Interviewer: The target is the DUF1798 domain-containing protein of Staphylococcus auricularis: MIETLDQLLALLTTMSQTYERAKKEGDFDFFEVVQPFAEKVDQTLDQFKTFNKEVVRLPYMNQTKFDLLIENMKALSVECHFQRTSRKLFTEKLKATHYDLNYIKRNEL

The starting nanobody, numbered sequentially along its chain, is: QVQLVESGGGLVQPGRSLRLSCAASGYTISDKVMAWYRQAPGKQRELVASINFAGTGHYADSVKGRFTISRDNGKNTVYLQMNSLKPEDTAVYYCNVFATDYWGQGTQVTVSS

Backbone model:
Amino acid sequence: MIETLDQLLALLTTMSQTYERAKKEGDFDFFEVVQPFAEKVDQTLDQFKTFNKEVVRLPYMNQTKFDLLIENMKALSVECHFQRTSRKLFTEKLKATHYDLNYIKRNEL
Amino acid sequence: QVQLVESGGGLVQPGRSLRLSCAASGYTISDKVMAWYRQAPGKQRELVASINFAGTGHYADSVKGRFTISRDNGKNTVYLQMNSLKPEDTAVYYCNVFATDYWGQGTQVTVSS
């Protein structure tokens, strides 16, 4: 589980960097960049879903929060590539996702 | 319950046009990237077109200049205008919320003399 969580956290860092480039330079190419990246994130999330049981047993976690974490990570993976993505909404979703992943990681110890 | 329902498929002669529709329910698509895929018999499903939430379309090389993706957020619906149809365009066409597990059941398009 720790390895998959570290991969997801690294992908969030990449999404943050990608978003800043999109804001400065414009949208990324859909077929060359967006699609392959979204597929990579989806594959990593499929690995993370195998830990569904362990995660939802943690304090302040449940199935709804787990599903939302997955959904938000998928949304970020696409949204980070577009200049029109709201900075406020993107940043709020990114921070919430980062917090949740770190919470889960800390409780794995 | 999220549903995506495709319509507008059929049998047409080469050079003709079809307009596919994808109506979403239980899910708001206005802030999503929407996509059309197709799958011919014995082939892998391929991405044909996508449209971002700003209304910008992107196309596979095989359909560029012939197909146009569009959206009507007021109707929660995505369209694929398919002009100058070729036998190679024969496939089942699927609507998808890009990067999600939300898929339609598909609509058959057959281009034959």

Designer: Every structure and binding effect here is computed, not measured.

Interviewer: Assess whether p.Ala54Ile + p.Phe98Val damages binding.

Designer: It does; predicted binding suffers, and the starting design stays. Originally, the binder's Ala54 in CDR2 meets target Arg84, while its Phe98 in CDR3 lies against target Phe30, Gln35, Ala38 and Val78. The variant cannot be placed reliably. Valine may be too short to replace the ring, but neither edit is isolated.

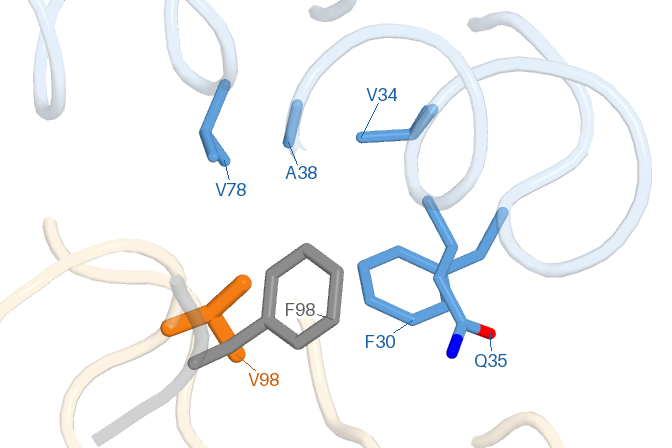
The p.Phe98Val edit near target Phe30, Gln35, Ala38 and Val78, with the old side chain gray, the new one orange and target residues blue. Throughout, dashed lines are the polar contacts of just the one model drawn; a bond that most other predictions lack is treated as absent in the text.

Interviewer: Is p.Ala54Trp + p.His58Ser likely to strengthen binding?

Designer: Yes, likely, and both edits enter the running best. Tryptophan's broad ring reaches target Phe82 and Thr85 as well as Arg84, which the binder's Phe53 releases. Serine, also in CDR2, keeps histidine's contacts with target Phe30 and Phe31. Either edit could be responsible.

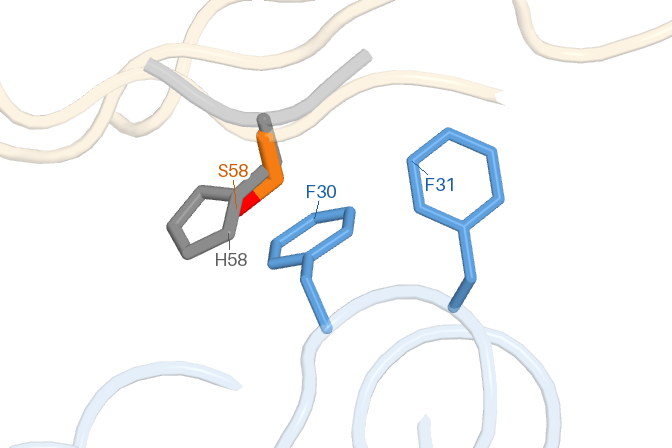
The p.His58Ser edit beside target Phe30 and Phe31.

Interviewer: Does the p.Trp54Gly variant lose or gain affinity relative to the running best?

Designer: It gains predicted affinity and becomes the running best. Glycine only grazes target Arg84, giving up Phe82 and Thr85, while the binder's Phe53 recovers Arg84. Perhaps a flexible backbone lets that neighbor settle better.

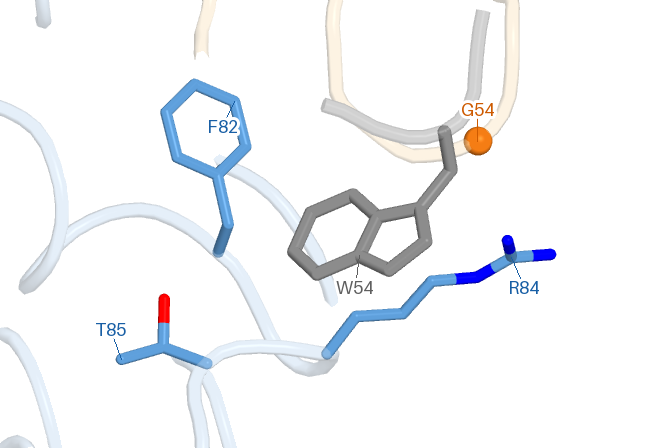
The p.Trp54Gly edit beside target Phe82, Arg84 and Thr85.

Interviewer: Is p.Ser50Asn an upgrade?

Designer: No, a predicted downgrade. Both side chains at this CDR2 position touch target Phe30, but with asparagine the binder's Ser58 loses that ring. The larger amide may crowd the spot.

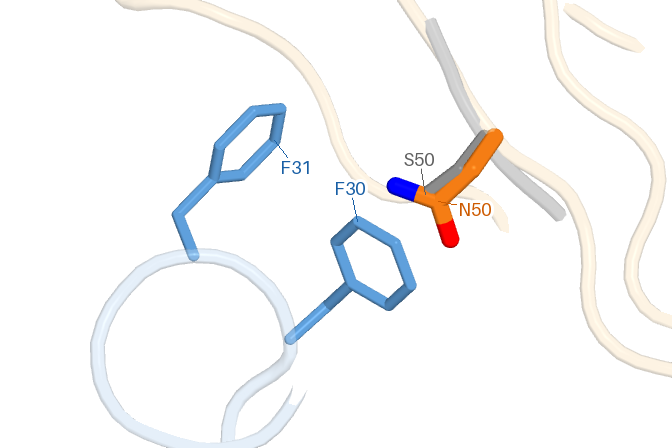
The p.Ser50Asn edit near target Phe30 and Phe31.

Interviewer: Identify the impact of p.Gly54Val on binding strength.

Designer: Computed binding strength decreases. Valine makes fuller contact with target Arg84 than glycine does, so the contacts don't explain it. A branched side chain might constrain the loop.

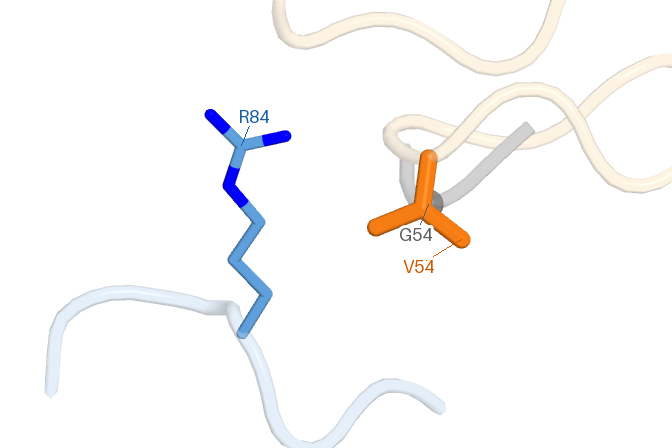
The p.Gly54Val edit next to target Arg84.

Interviewer: Assess whether p.Gly54Trp + p.Asp101Asn damages binding.

Designer: It does; predicted binding suffers badly. Tryptophan regains target Phe82, Arg84 and Thr85, but undoes the earlier gain from glycine. In CDR3, the binder's Asp101 brushes target Lys74, whereas neutral asparagine holds no lasting contact. Losing a negative charge near lysine plausibly deepens the drop.

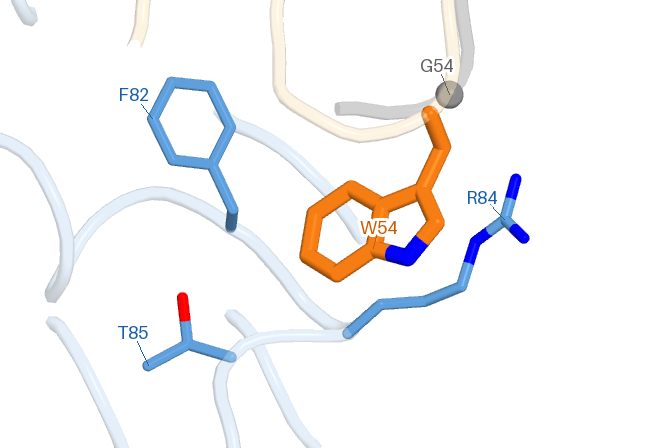
The p.Gly54Trp edit against target Phe82, Arg84 and Thr85.

Interviewer: Is p.Tyr102Glu likely to strengthen binding?

Designer: No, it probably weakens it greatly. This CDR3 tyrosine only skims target Glu71, and glutamate makes no stable contact. So light a touch hardly explains the loss; repulsion between the acids or a disturbed loop might.

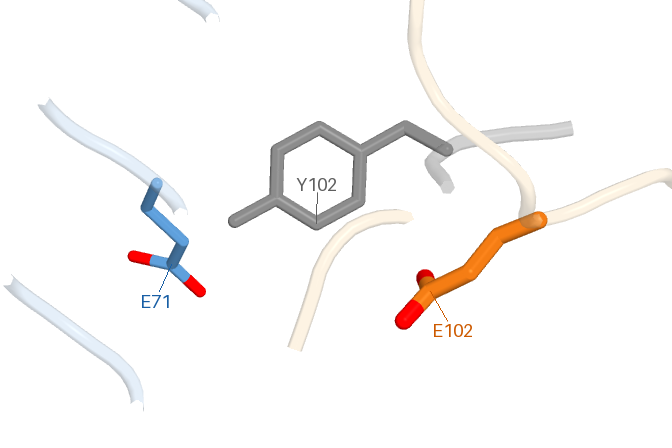
The p.Tyr102Glu edit near target Glu71.

Interviewer: Does p.Gly54Ser + p.Ser58Asp + p.Phe98Ala lose or gain affinity?

Designer: It loses a great deal of predicted affinity, and no dependable bound arrangement emerges. Serine replaces the glycine near target Arg84, aspartate brings charge to the position facing target Phe30 and Phe31, and alanine removes the ring spanning target Phe30 to Val78. Their effects cannot be separated.

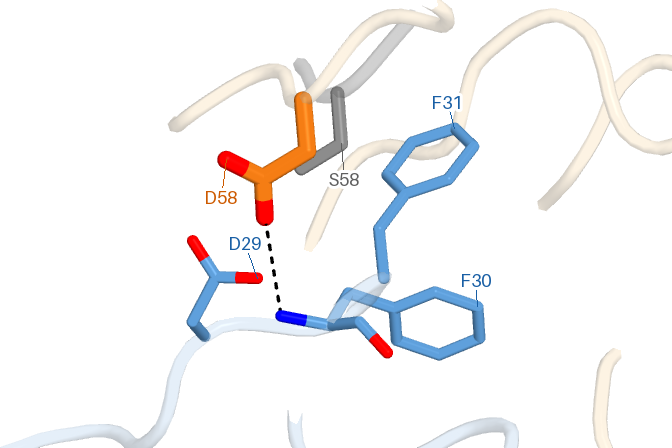
The p.Ser58Asp edit near target Asp29, Phe30 and Phe31.

Interviewer: Is p.Phe53Gln an upgrade?

Designer: Yes, a predicted upgrade, and it joins the running best. In CDR2, phenylalanine rests against target Phe82, Arg84 and Thr85. Glutamine keeps the first two and hydrogen-bonds to Thr85, suggesting that an amide suits this partly polar patch.

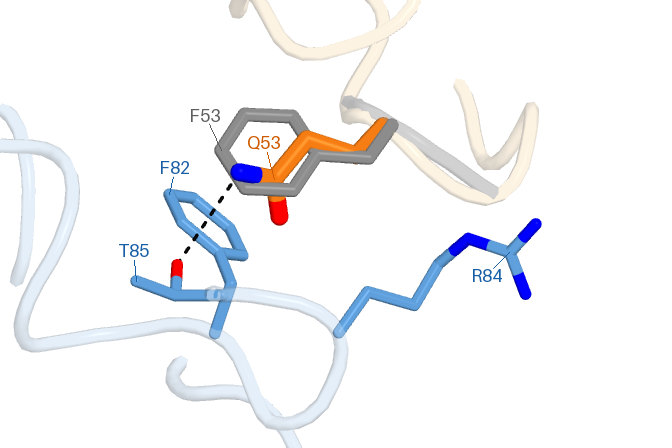
The p.Phe53Gln edit among target Phe82, Arg84 and Thr85.

Interviewer: Identify the impact of p.Phe98Leu + p.Asp101Gly.

Designer: Modelled binding strength decreases sharply. Leucine retains target Phe30 and Val78 but misses Gln35 and Ala38, and glycine drops aspartate's light contact with target Lys74. The binder's Gln53 also leaves target Phe82. Both reduced coverage and lost charge could matter.

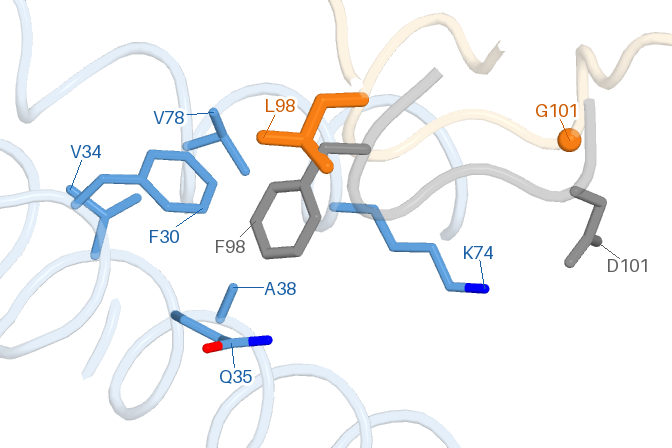
The p.Phe98Leu + p.Asp101Gly edits near target Phe30, Gln35, Ala38, Lys74 and Val78.

Interviewer: Assess whether p.Lys32Arg + p.Asn52Gly damages binding.

Designer: It does; predicted binding suffers. In CDR1, arginine turns lysine's glancing contact with target Glu79 into a salt bridge, but sits near the similarly charged target Lys93. In CDR2, glycine loses asparagine's hydrogen bond to target Asp27 and most of its contact with Phe82. Those costs may outweigh the bridge.

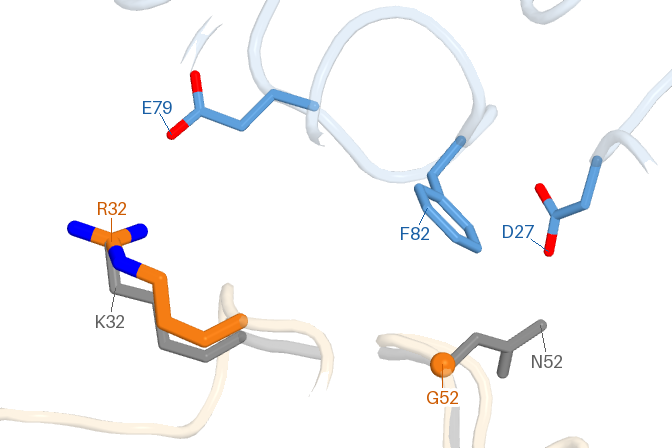
The p.Lys32Arg + p.Asn52Gly edits near target Asp27, Glu79 and Phe82.

Interviewer: Is p.Gly54Leu + p.Phe98Tyr likely to strengthen binding?

Designer: No, it probably weakens it severely. Leucine leans on target Arg84, tyrosine keeps phenylalanine's partners, and the binder's Gln53 loses its hydrogen bond to target Thr85. That loss may contribute, as may a hydroxyl in a largely nonpolar site.

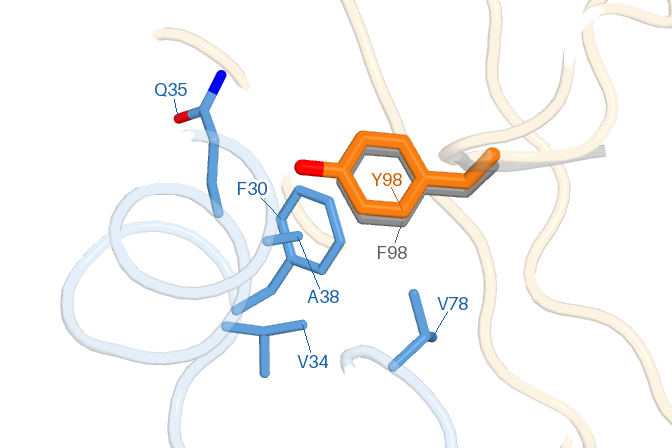
The p.Phe98Tyr edit among target Phe30, Gln35, Ala38 and Val78.

Interviewer: Does p.Tyr59Phe lose or gain affinity?

Designer: Neither, by prediction, so the running best stands. Either ring at this CDR2 position just brushes target Phe31, and the hydroxyl seems dispensable.

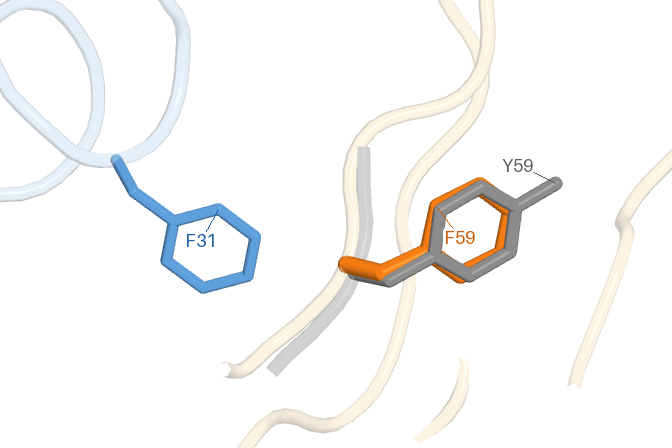
The p.Tyr59Phe edit near target Phe31.

Interviewer: Is p.Ser50Thr an upgrade?

Designer: No, more of a predicted sidegrade, and serine stays. Threonine, also small and hydroxyl-bearing, keeps target Phe30. The binder's framework residues Leu47 and Ala60 pick up target Gln35 and Phe31 respectively, without evident benefit.

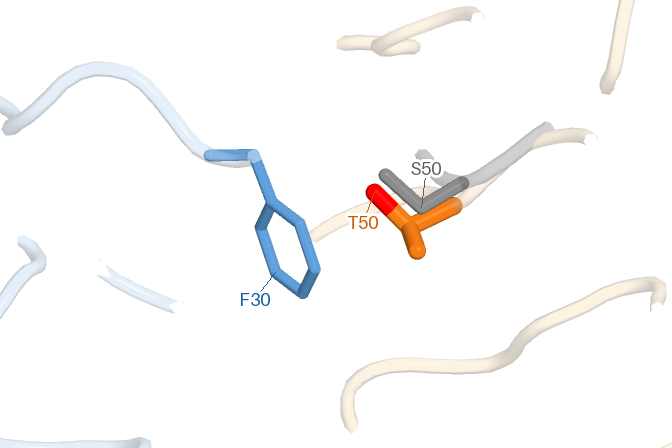
The p.Ser50Thr edit beside target Phe30.

Interviewer: Identify the impact of p.Asn52Lys.

Designer: Computed binding strength is essentially unaffected, so asparagine remains. Lysine keeps target Phe82 and trades the hydrogen bond to target Asp27 for a salt bridge, apparently an even exchange.

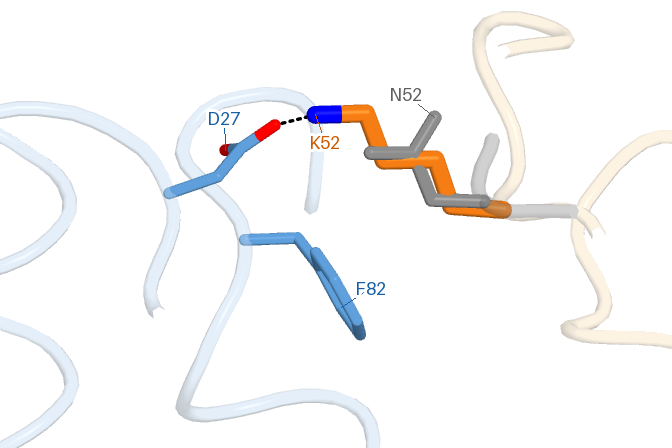
The p.Asn52Lys edit beside target Asp27 and Phe82.

Interviewer: Assess whether p.Ser50Ile damages binding.

Designer: It does; predicted binding suffers heavily. Isoleucine still meets target Phe30, but the binder's Ser58 loses it, as with asparagine at 50. Extra bulk seems unwelcome even when hydrophobic.

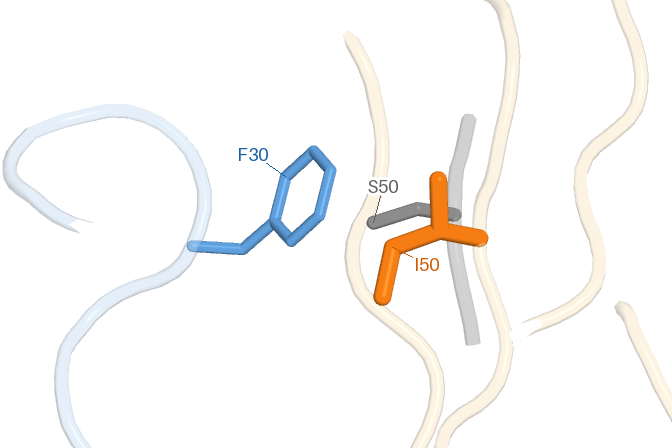
The p.Ser50Ile edit beside target Phe30.

Interviewer: Is p.Ser50Glu likely to strengthen binding?

Designer: No, it probably weakens it. Contact with target Phe30 persists, so lost contacts are not the explanation. A longer, charged side chain may fit poorly against that ring.

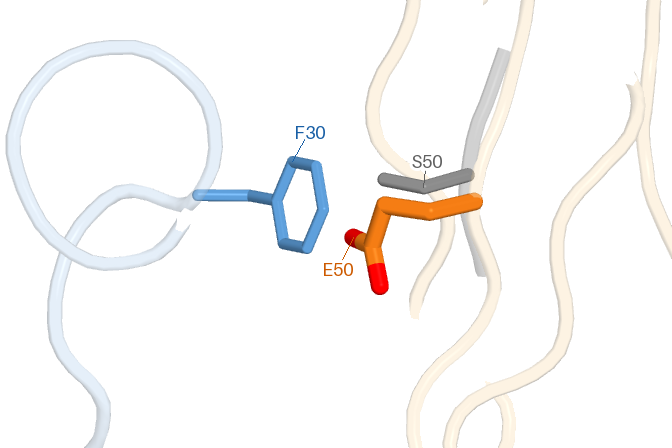
The p.Ser50Glu edit beside target Phe30.

Interviewer: Does p.Asp31Gly + p.Gln53Pro + p.Gly54Trp lose or gain affinity?

Designer: It gains predicted affinity, and all three edits enter the running best. The binder's position 31, in CDR1, has no lasting target contact either way. Proline gives up glutamine's contacts, while tryptophan takes over target Phe82, Arg84 and Thr85. The binder's Leu47 and Ala60 also gain target Gln35 and Phe31. Tryptophan trailed glycine when position 53 was phenylalanine, so proline may shape the loop to suit it, though no edit is isolated.

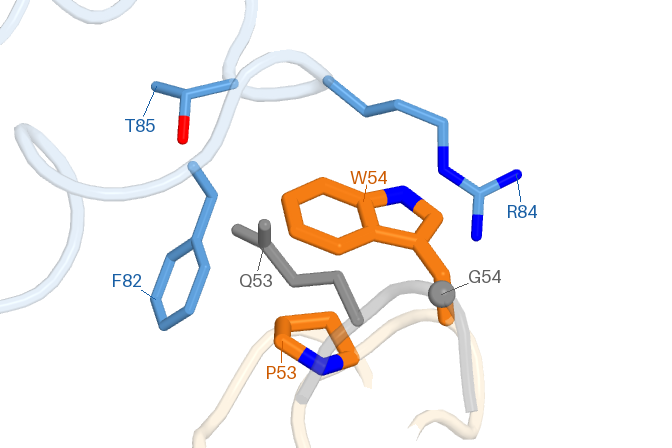
The p.Gln53Pro + p.Gly54Trp edits beside target Phe82, Arg84 and Thr85.

Interviewer: Is p.Ser50Leu an upgrade?

Designer: No, a large predicted downgrade. Leucine touches target Phe30 just as serine does. The contacts don't account for the drop, but it fits the idea of limited room here.

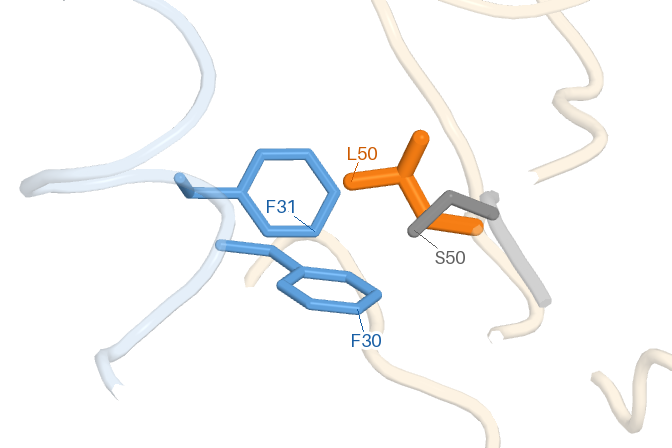
The p.Ser50Leu edit near target Phe30 and Phe31.

Interviewer: Which design is best overall?

Designer: The one carrying p.Asp31Gly + p.Phe53Pro + p.Ala54Trp + p.His58Ser relative to the start. It has a confidently modelled interface and is predicted to bind far better than the original.

Its sequence is: QVQLVESGGGLVQPGRSLRLSCAASGYTISGKVMAWYRQAPGKQRELVASINPWGTGSYADSVKGRFTISRDNGKNTVYLQMNSLKPEDTAVYYCNVFATDYWGQGTQVTVSS

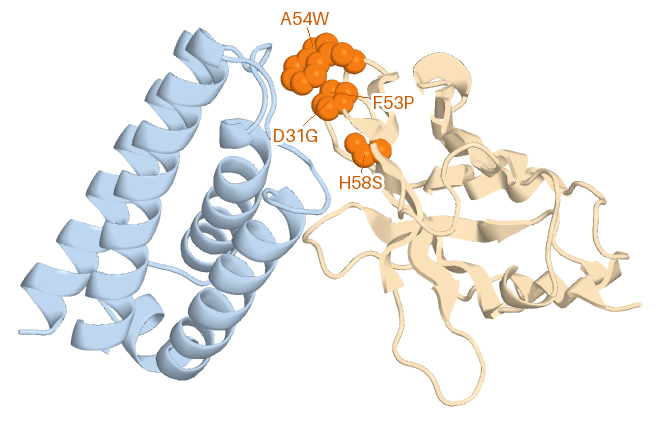
The final complex, with the target pale blue, the binder pale orange and side chains differing from the start as orange spheres.

Interviewer: What does this target want from a binder?

Designer: The predictions favor close cover of target Phe30 and Phe31, supplied by the binder's Val33, Leu47, Ser50, Ser58 and Ala60. Binder position 50 does best with serine or threonine; larger side chains all fare worse. They also favor keeping the binder's Phe98 across target Phe30, Gln35, Ala38 and Val78, and its Asp101, which forms a salt bridge with target Lys49 in the final model. Every variant altering either loses ground, although always alongside other edits.

For target Phe82, Arg84 and Thr85, binder positions 53 and 54 seem best chosen together: glutamine with glycine or, in the best design, proline with tryptophan. Binder position 52 accepts asparagine or lysine near target Asp27 and Phe82. The predictions argue against valine at 54, against replacing the binder's Tyr102 with glutamate, and against assuming that an added contact means tighter binding.